Replacements in a nanobody against a Pseudomonas DUF3757 domain-containing protein

Target sequence: MEYKHIYLAGLFFLNTQAFAVSQEFCPEAQNIHLTGAYYSAEGGWLGQAQTGDNSPLQRFVGGIYQPKDGSSSPTGGHIARCTYTTQNGNEVNLLYPLNAQGKTAVVKLEKLENWKTAEGYFGTTIYECTTQAKGACAFSRLKE

Starting nanobody (VHH) sequence: EVQLVESGGGLVQAGGSLRLSCVASGITGSLEGMAWYRQPPGNERDWVATIHVIILKYADSVKGRFTVSRDNAKNTLYLQMNSLEPEDTATYYCWDFQRGIWGQGTLVTVSS

The target was a DUF3757 domain-containing protein from an unclassified Pseudomonas, or possibly one domain of it. All structures and outcomes described here were computed and remain untested by experiment. Residues are numbered sequentially along each chain, without an antibody numbering scheme.

The site spanned several strands and adjoining loops. The binder's CDR2 lay against target Tyr38, Leu46, Leu95 and Leu98, with hydrogen bonds to the backbone of target Tyr96 and Gly102. CDR3 reached target Gln66, Arg81, Tyr121 and Phe122, while CDR1 touched target Gln48. Each design was made from the parent sequence, meaning the best one so far, and every replacement was in the binder.

1. Asparagine in place of Gly100 was predicted to be harmful. This CDR3 glycine had made a backbone hydrogen bond to target Gln66, whereas asparagine only rested against that residue. Glycine may allow a loop shape that is harder to adopt with a side chain.

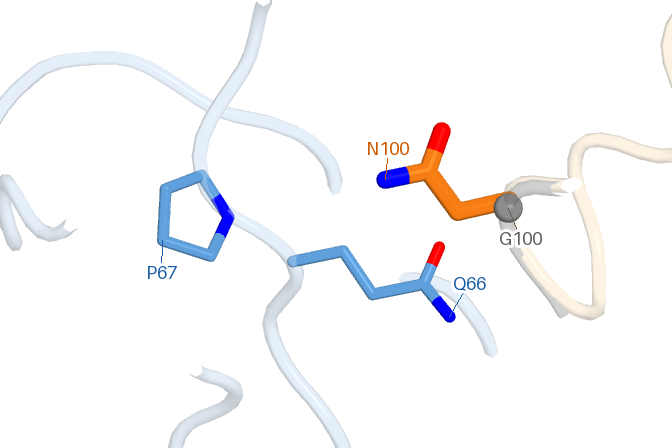
Asparagine (orange) in place of Gly100 (gray), with target Gln66 and Pro67 (blue). In every panel, a dashed line is a polar contact in that particular model; only those that persist from model to model count as bonds in the text.

2. With asparagine in place of Ser30 and tyrosine in place of Glu32, predicted affinity decreased. In CDR1, Ser30 had lacked a stable contact, and asparagine only grazed target Gln48. Tyrosine kept the glutamate's contact with Gln48, reached target Leu95 and hydrogen-bonded to the backbone of target Asn93. These gains did not explain the decline, and neither replacement could be blamed separately.

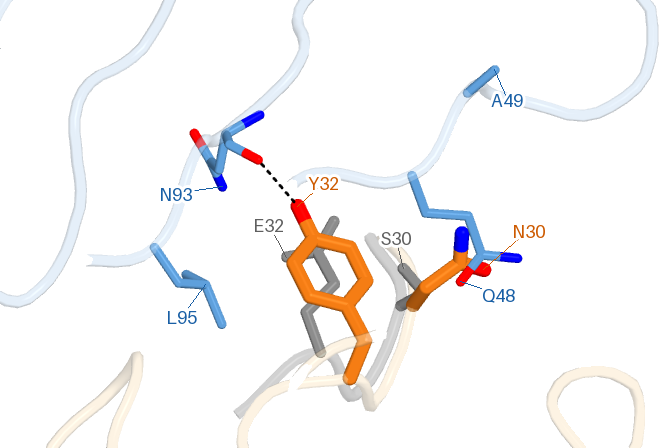
Asparagine and tyrosine in place of Ser30 and Glu32, with target Gln48, Asn93 and Leu95.

3. Valine in place of His52, together with tyrosine in place of Arg99, left predicted binding essentially unchanged. Valine still touched target Leu95 and Leu98 but lost Leu46 and the hydrogen bond to the Tyr96 backbone. Tyrosine lay against target Tyr121, as arginine had, and its backbone took over the bond to target Gln66 from binder Gly100. Neither replacement was kept.

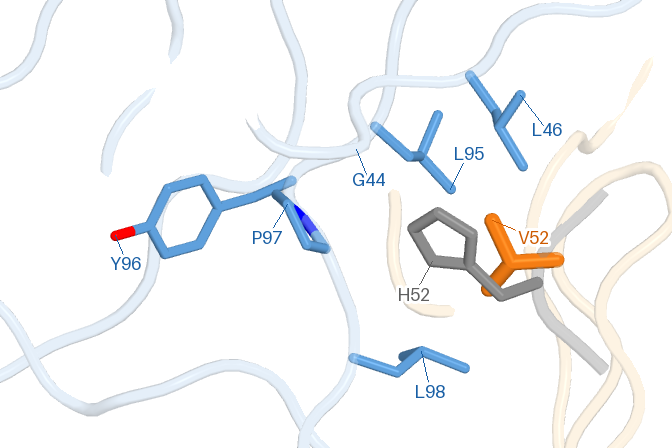
Valine in place of His52, with target Leu46, Leu95, Tyr96 and Leu98.

4. Valine in place of Ile27 and tyrosine in place of Thr50 were predicted to diminish binding greatly. The nanobody could not be placed reliably, so its new contacts were unknown. Ile27 had made no lasting contact, while Thr50 had touched target Leu98 and bonded to the Gly102 backbone. Crowding by tyrosine was a plausible but unisolated cause.

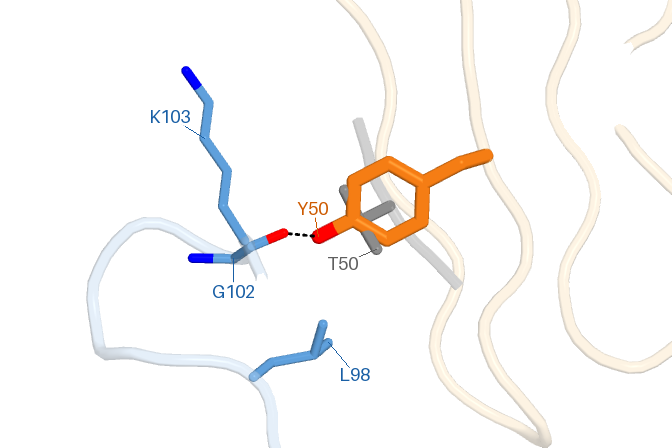
Tyrosine in place of Thr50, with target Leu98, Gly102 and Lys103.

5. Tyrosine in place of Val53 had a negative predicted effect. This CDR2 valine had nestled among target Tyr38, Leu46, Gly47 and Leu95. Tyrosine retained those neighbors, adding target Gln48 and a hydrogen bond to the Asn93 backbone, but binder Thr50 and Lys57 lost some packing. The larger ring may have displaced the loop.

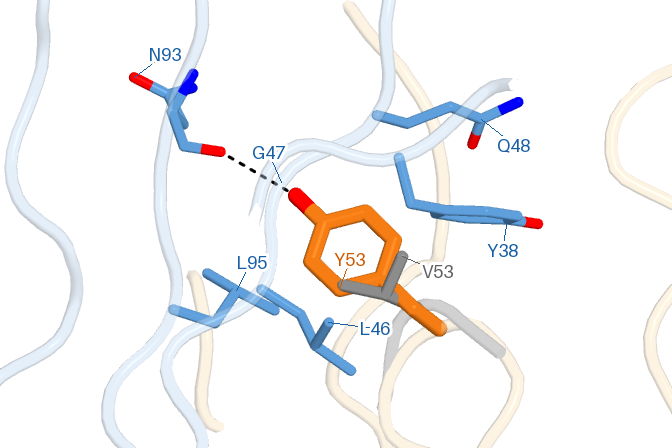
Tyrosine in place of Val53, with target Tyr38, Leu46, Asn93 and Leu95.

6. Glutamine in place of Glu32 was predicted to be harmless. Glutamate had simply leaned on target Gln48. The amide, which can donate hydrogen bonds, bonded to the backbone of target Gln48 and Asn93, and the side chain also touched Gly47 and Leu95. The richer contacts brought no clear benefit, and the parent sequence stayed the same.

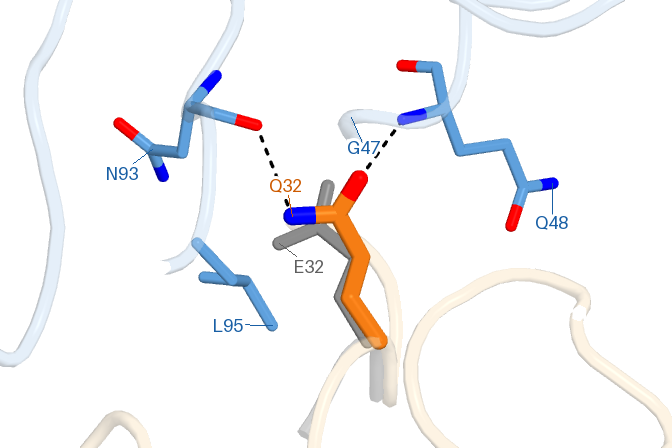
Glutamine in place of Glu32, with target Gly47, Gln48, Asn93 and Leu95.

7. Phenylalanine in place of Gln98 reduced predicted binding. This CDR3 residue had made backbone hydrogen bonds to target Gln66 and Arg81 and touched Leu95. The ring spread over target Arg81, Asn93 and Leu95, but the Gln66 bond disappeared, perhaps because the added bulk shifted the binder's backbone.

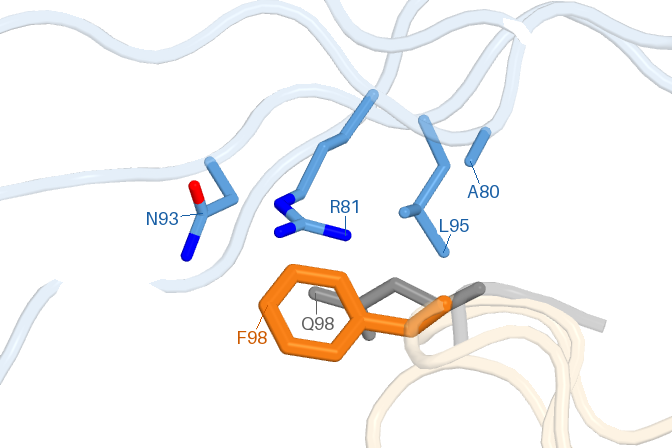
Phenylalanine in place of Gln98, with target Arg81, Asn93 and Leu95.

8. Glutamine in place of Phe97 was predicted to boost binding. Phenylalanine had only brushed target Gln66, Ala80 and Leu98, and glutamine sat just as lightly by Gln66, Ile79 and Ala80. Binder His52 lost its contact with target Leu46, and binder Gly100 its bond to Gln66. The contacts did not explain the gain, although an amide may suit the nearby strand backbone better than a loosely packed ring. This design became the parent sequence.

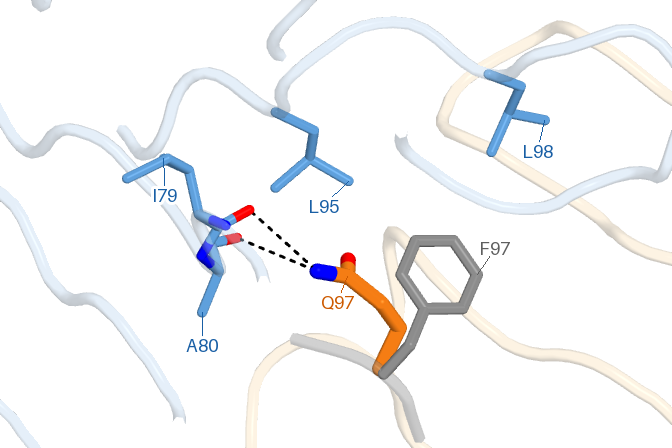
Glutamine in place of Phe97, with target Ile79, Ala80 and Leu98.

9. Arginine in place of Gln97, with glutamate in place of Gln98, was predicted to be harmful. Arginine made only glancing contacts with target Gln66, Ala80, Gly102 and Thr104. Glutamate preserved the contacts of Gln98 and added a hydrogen bond to target Asn93, while binder Tyr37 parted from target Lys103. This design could not separate the two effects.

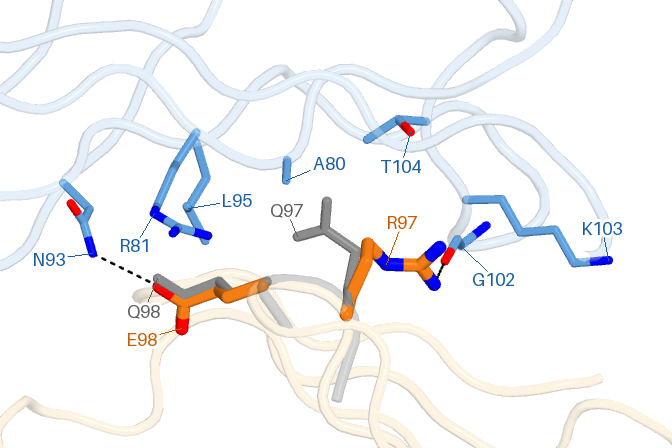
Arginine and glutamate in place of Gln97 and Gln98, with target Ala80, Arg81, Asn93 and Thr104.

10. With threonine in place of Val53, predicted affinity decreased sharply. Threonine held on to target Tyr38 and Leu46 but lost Gly47 and Leu95. It is close to valine in size, with a hydroxyl replacing a methyl group, so the result suggested that this largely hydrophobic patch tolerates polarity poorly.

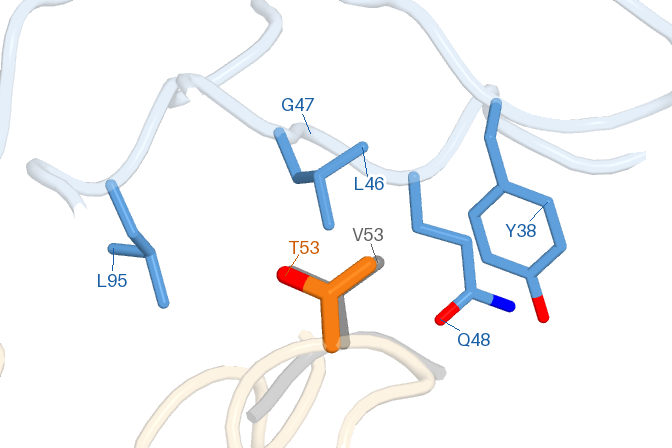
Threonine in place of Val53, with target Tyr38, Leu46, Gly47 and Leu95.

11. Alanine in place of Gln98 left predicted binding about the same. Packing on target Leu95 passed to binder Glu32, and the hydrogen bonds to target Gln66 and Arg81 survived. Those bonds came from the binder's backbone, which probably explained why a short side chain sufficed. The parent sequence kept glutamine.

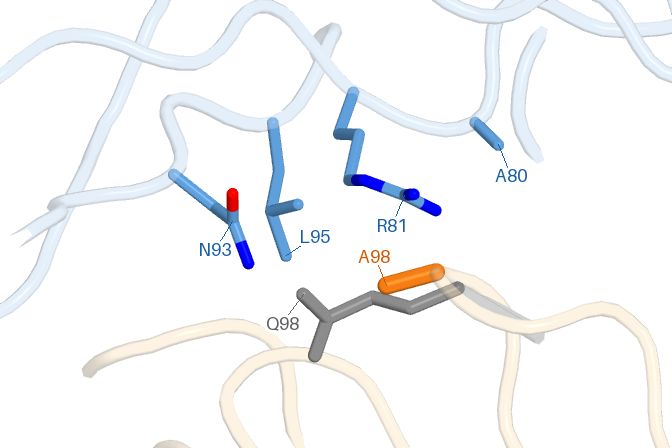
Alanine in place of Gln98, with target Arg81, Asn93 and Leu95.

12. Methionine in place of Thr50 was predicted to diminish binding. Both residues touched target Leu98, but methionine lost the hydrogen bond to the backbone of target Gly102. As design 4 had hinted, this position seemed to suit a small side chain with a hydroxyl.

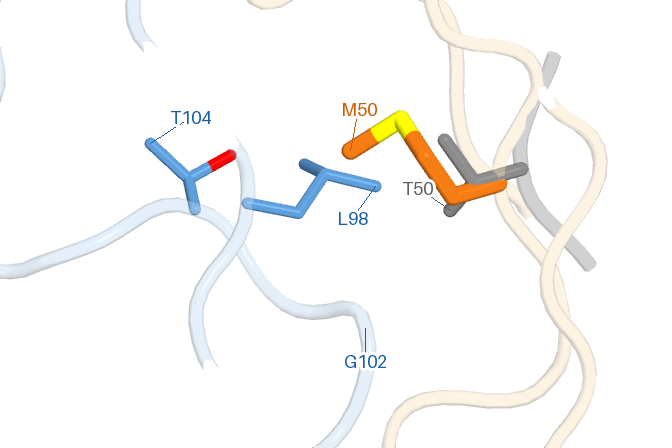
Methionine in place of Thr50, with target Leu98, Gly102 and Thr104.

13. Asparagine in place of Val53 and aspartate in place of Gly100 had a strongly negative predicted effect. Asparagine bonded to the backbone of target Leu46 but gave up Tyr38 and Leu95. Aspartate pressed closer to target Gln66 than glycine had, and binder Gln98 lost its backbone bond there. Earlier results at both positions suggested that either replacement could have contributed.

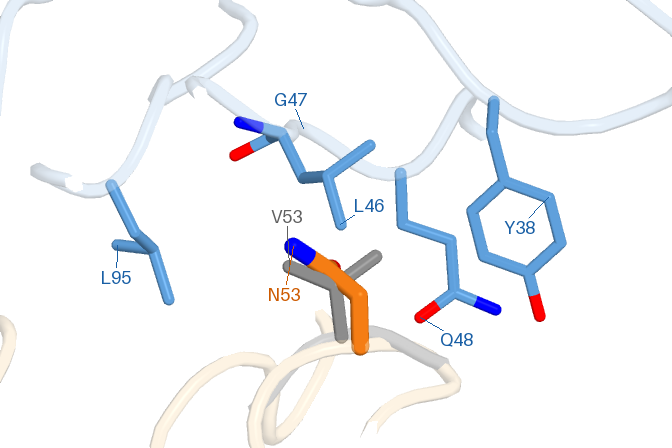
Asparagine in place of Val53, with target Tyr38, Leu46, Gly47 and Leu95.

14. With phenylalanine in place of His52 and glutamate in place of Lys57, predicted binding was greatly reduced. No trustworthy arrangement of the complex emerged. In the parent sequence, both residues had touched target Leu98, with histidine bonding to the backbone of target Tyr96 and lysine to that of Asn99. Phenylalanine's ring cannot make such a bond, but the cause remained unresolved.

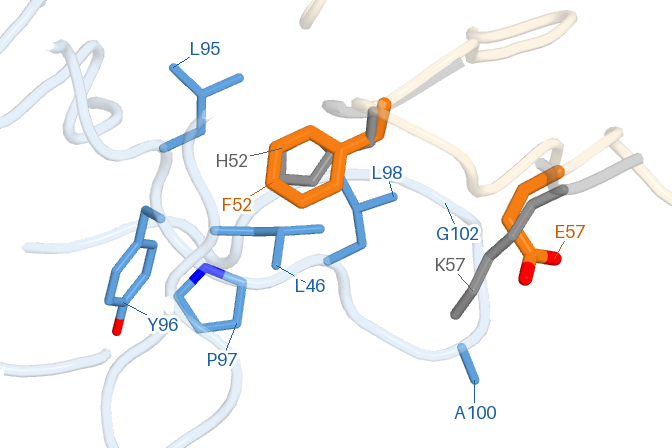
Phenylalanine and glutamate in place of His52 and Lys57, with target Leu95, Tyr96, Leu98 and Gly102.

15. Tyrosine in place of Lys57 decreased predicted affinity. The ring settled against target Gly102, giving up lysine's contact with target Leu98 and its bond to the Asn99 backbone. Binder Gly100 regained its bond to target Gln66, which apparently did not compensate.

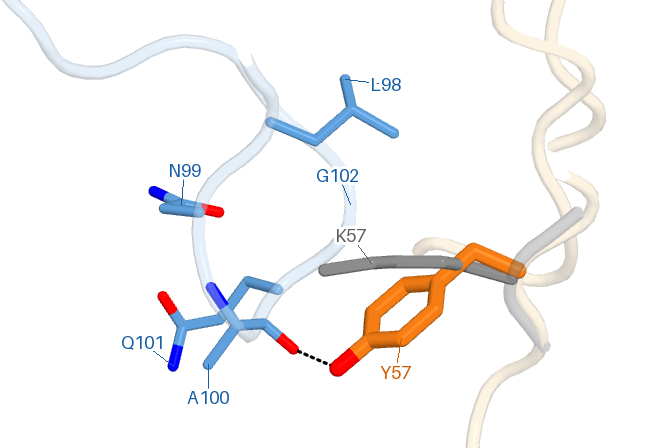
Tyrosine in place of Lys57, with target Leu98, Asn99 and Gly102.

16. Glutamine in place of Glu32 and glutamate in place of Lys57 were predicted to be helpful. Where Glu32 had made only faint contacts, glutamine bonded to the backbone of target Gln48 and Asn93 and lay against Leu95. Binder Glu57 traded lysine's contacts for target Gly102, as tyrosine had, so that trade alone could not explain design 15. Binder Trp47 also reached target Lys103, and binder Gln98 bonded to Asn93. Because Gln32 alone had been neutral in an earlier parent sequence, the gain could be assigned only to the pair. Both were carried forward.

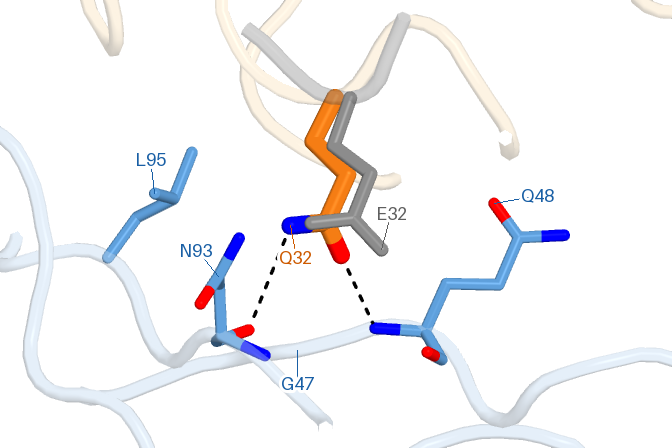
Glutamine in place of Glu32, with target Gly47, Gln48, Asn93 and Leu95.

17. Glutamate in place of Gln98 improved predicted binding. It kept glutamine's backbone bond to target Arg81, hydrogen bond to Asn93 and contact with Leu95. Elsewhere, binder Ile54 reached target Leu46, and binder Trp102 bonded to target Asp69. A negative charge near Arg81 may have helped, although no salt bridge was seen. The decline in design 9 therefore probably reflected binder Arg97 or the different parent sequence. This replacement was kept.

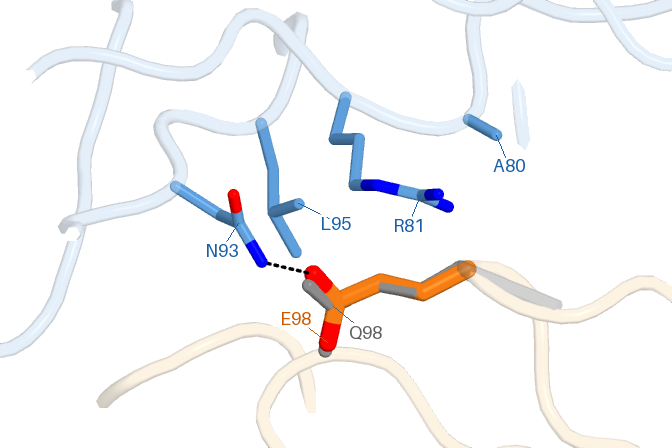
Glutamate in place of Gln98, with target Arg81, Asn93 and Leu95.

Design 17 was the best overall, carrying Gln32, Glu57, Gln97 and Glu98. Its predicted binding was greatly improved over the start, and its interface was modelled with confidence.

Final sequence: EVQLVESGGGLVQAGGSLRLSCVASGITGSLQGMAWYRQPPGNERDWVATIHVIILEYADSVKGRFTVSRDNAKNTLYLQMNSLEPEDTATYYCWDQERGIWGQGTLVTVSS

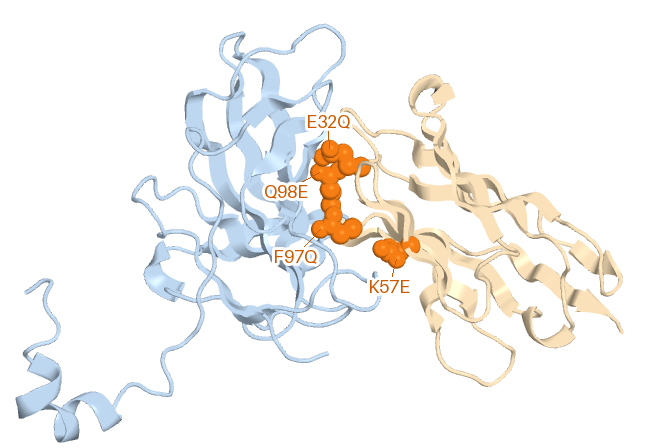
The final complex, with the target pale blue, the binder pale orange and side chains that differ from the start as orange spheres.

For this target, the predictions favored a snug CDR2 surrounded by hydrogen bonds to the target's backbone. Binder position 53 did best with a compact, nonpolar valine against target Tyr38, Leu46 and Leu95. Position 50 suited a small threonine bonding to target Gly102. Binder His52 covered target Leu95 and Leu98 and bonded to Tyr96, though valine was tolerated in one paired design. Binder Trp47 on the target's Gln101 to Lys103 loop, and binder Ile101 on target Tyr121 and Phe122, also supported the interface but were never varied.

Along the strands, the predictions favored polar side chains. These were glutamine at binder position 97, which in the final model bonded to the backbone of target Ile79 and Ala80, glutamine at 32 paired with glutamate at 57, and, with those present, glutamate at 98. They argued against polar or bulky residues at 53, larger residues at 50, tyrosine at 57, phenylalanine at 98, and giving up glycine at 100. Additional contacts alone were a poor guide to predicted affinity.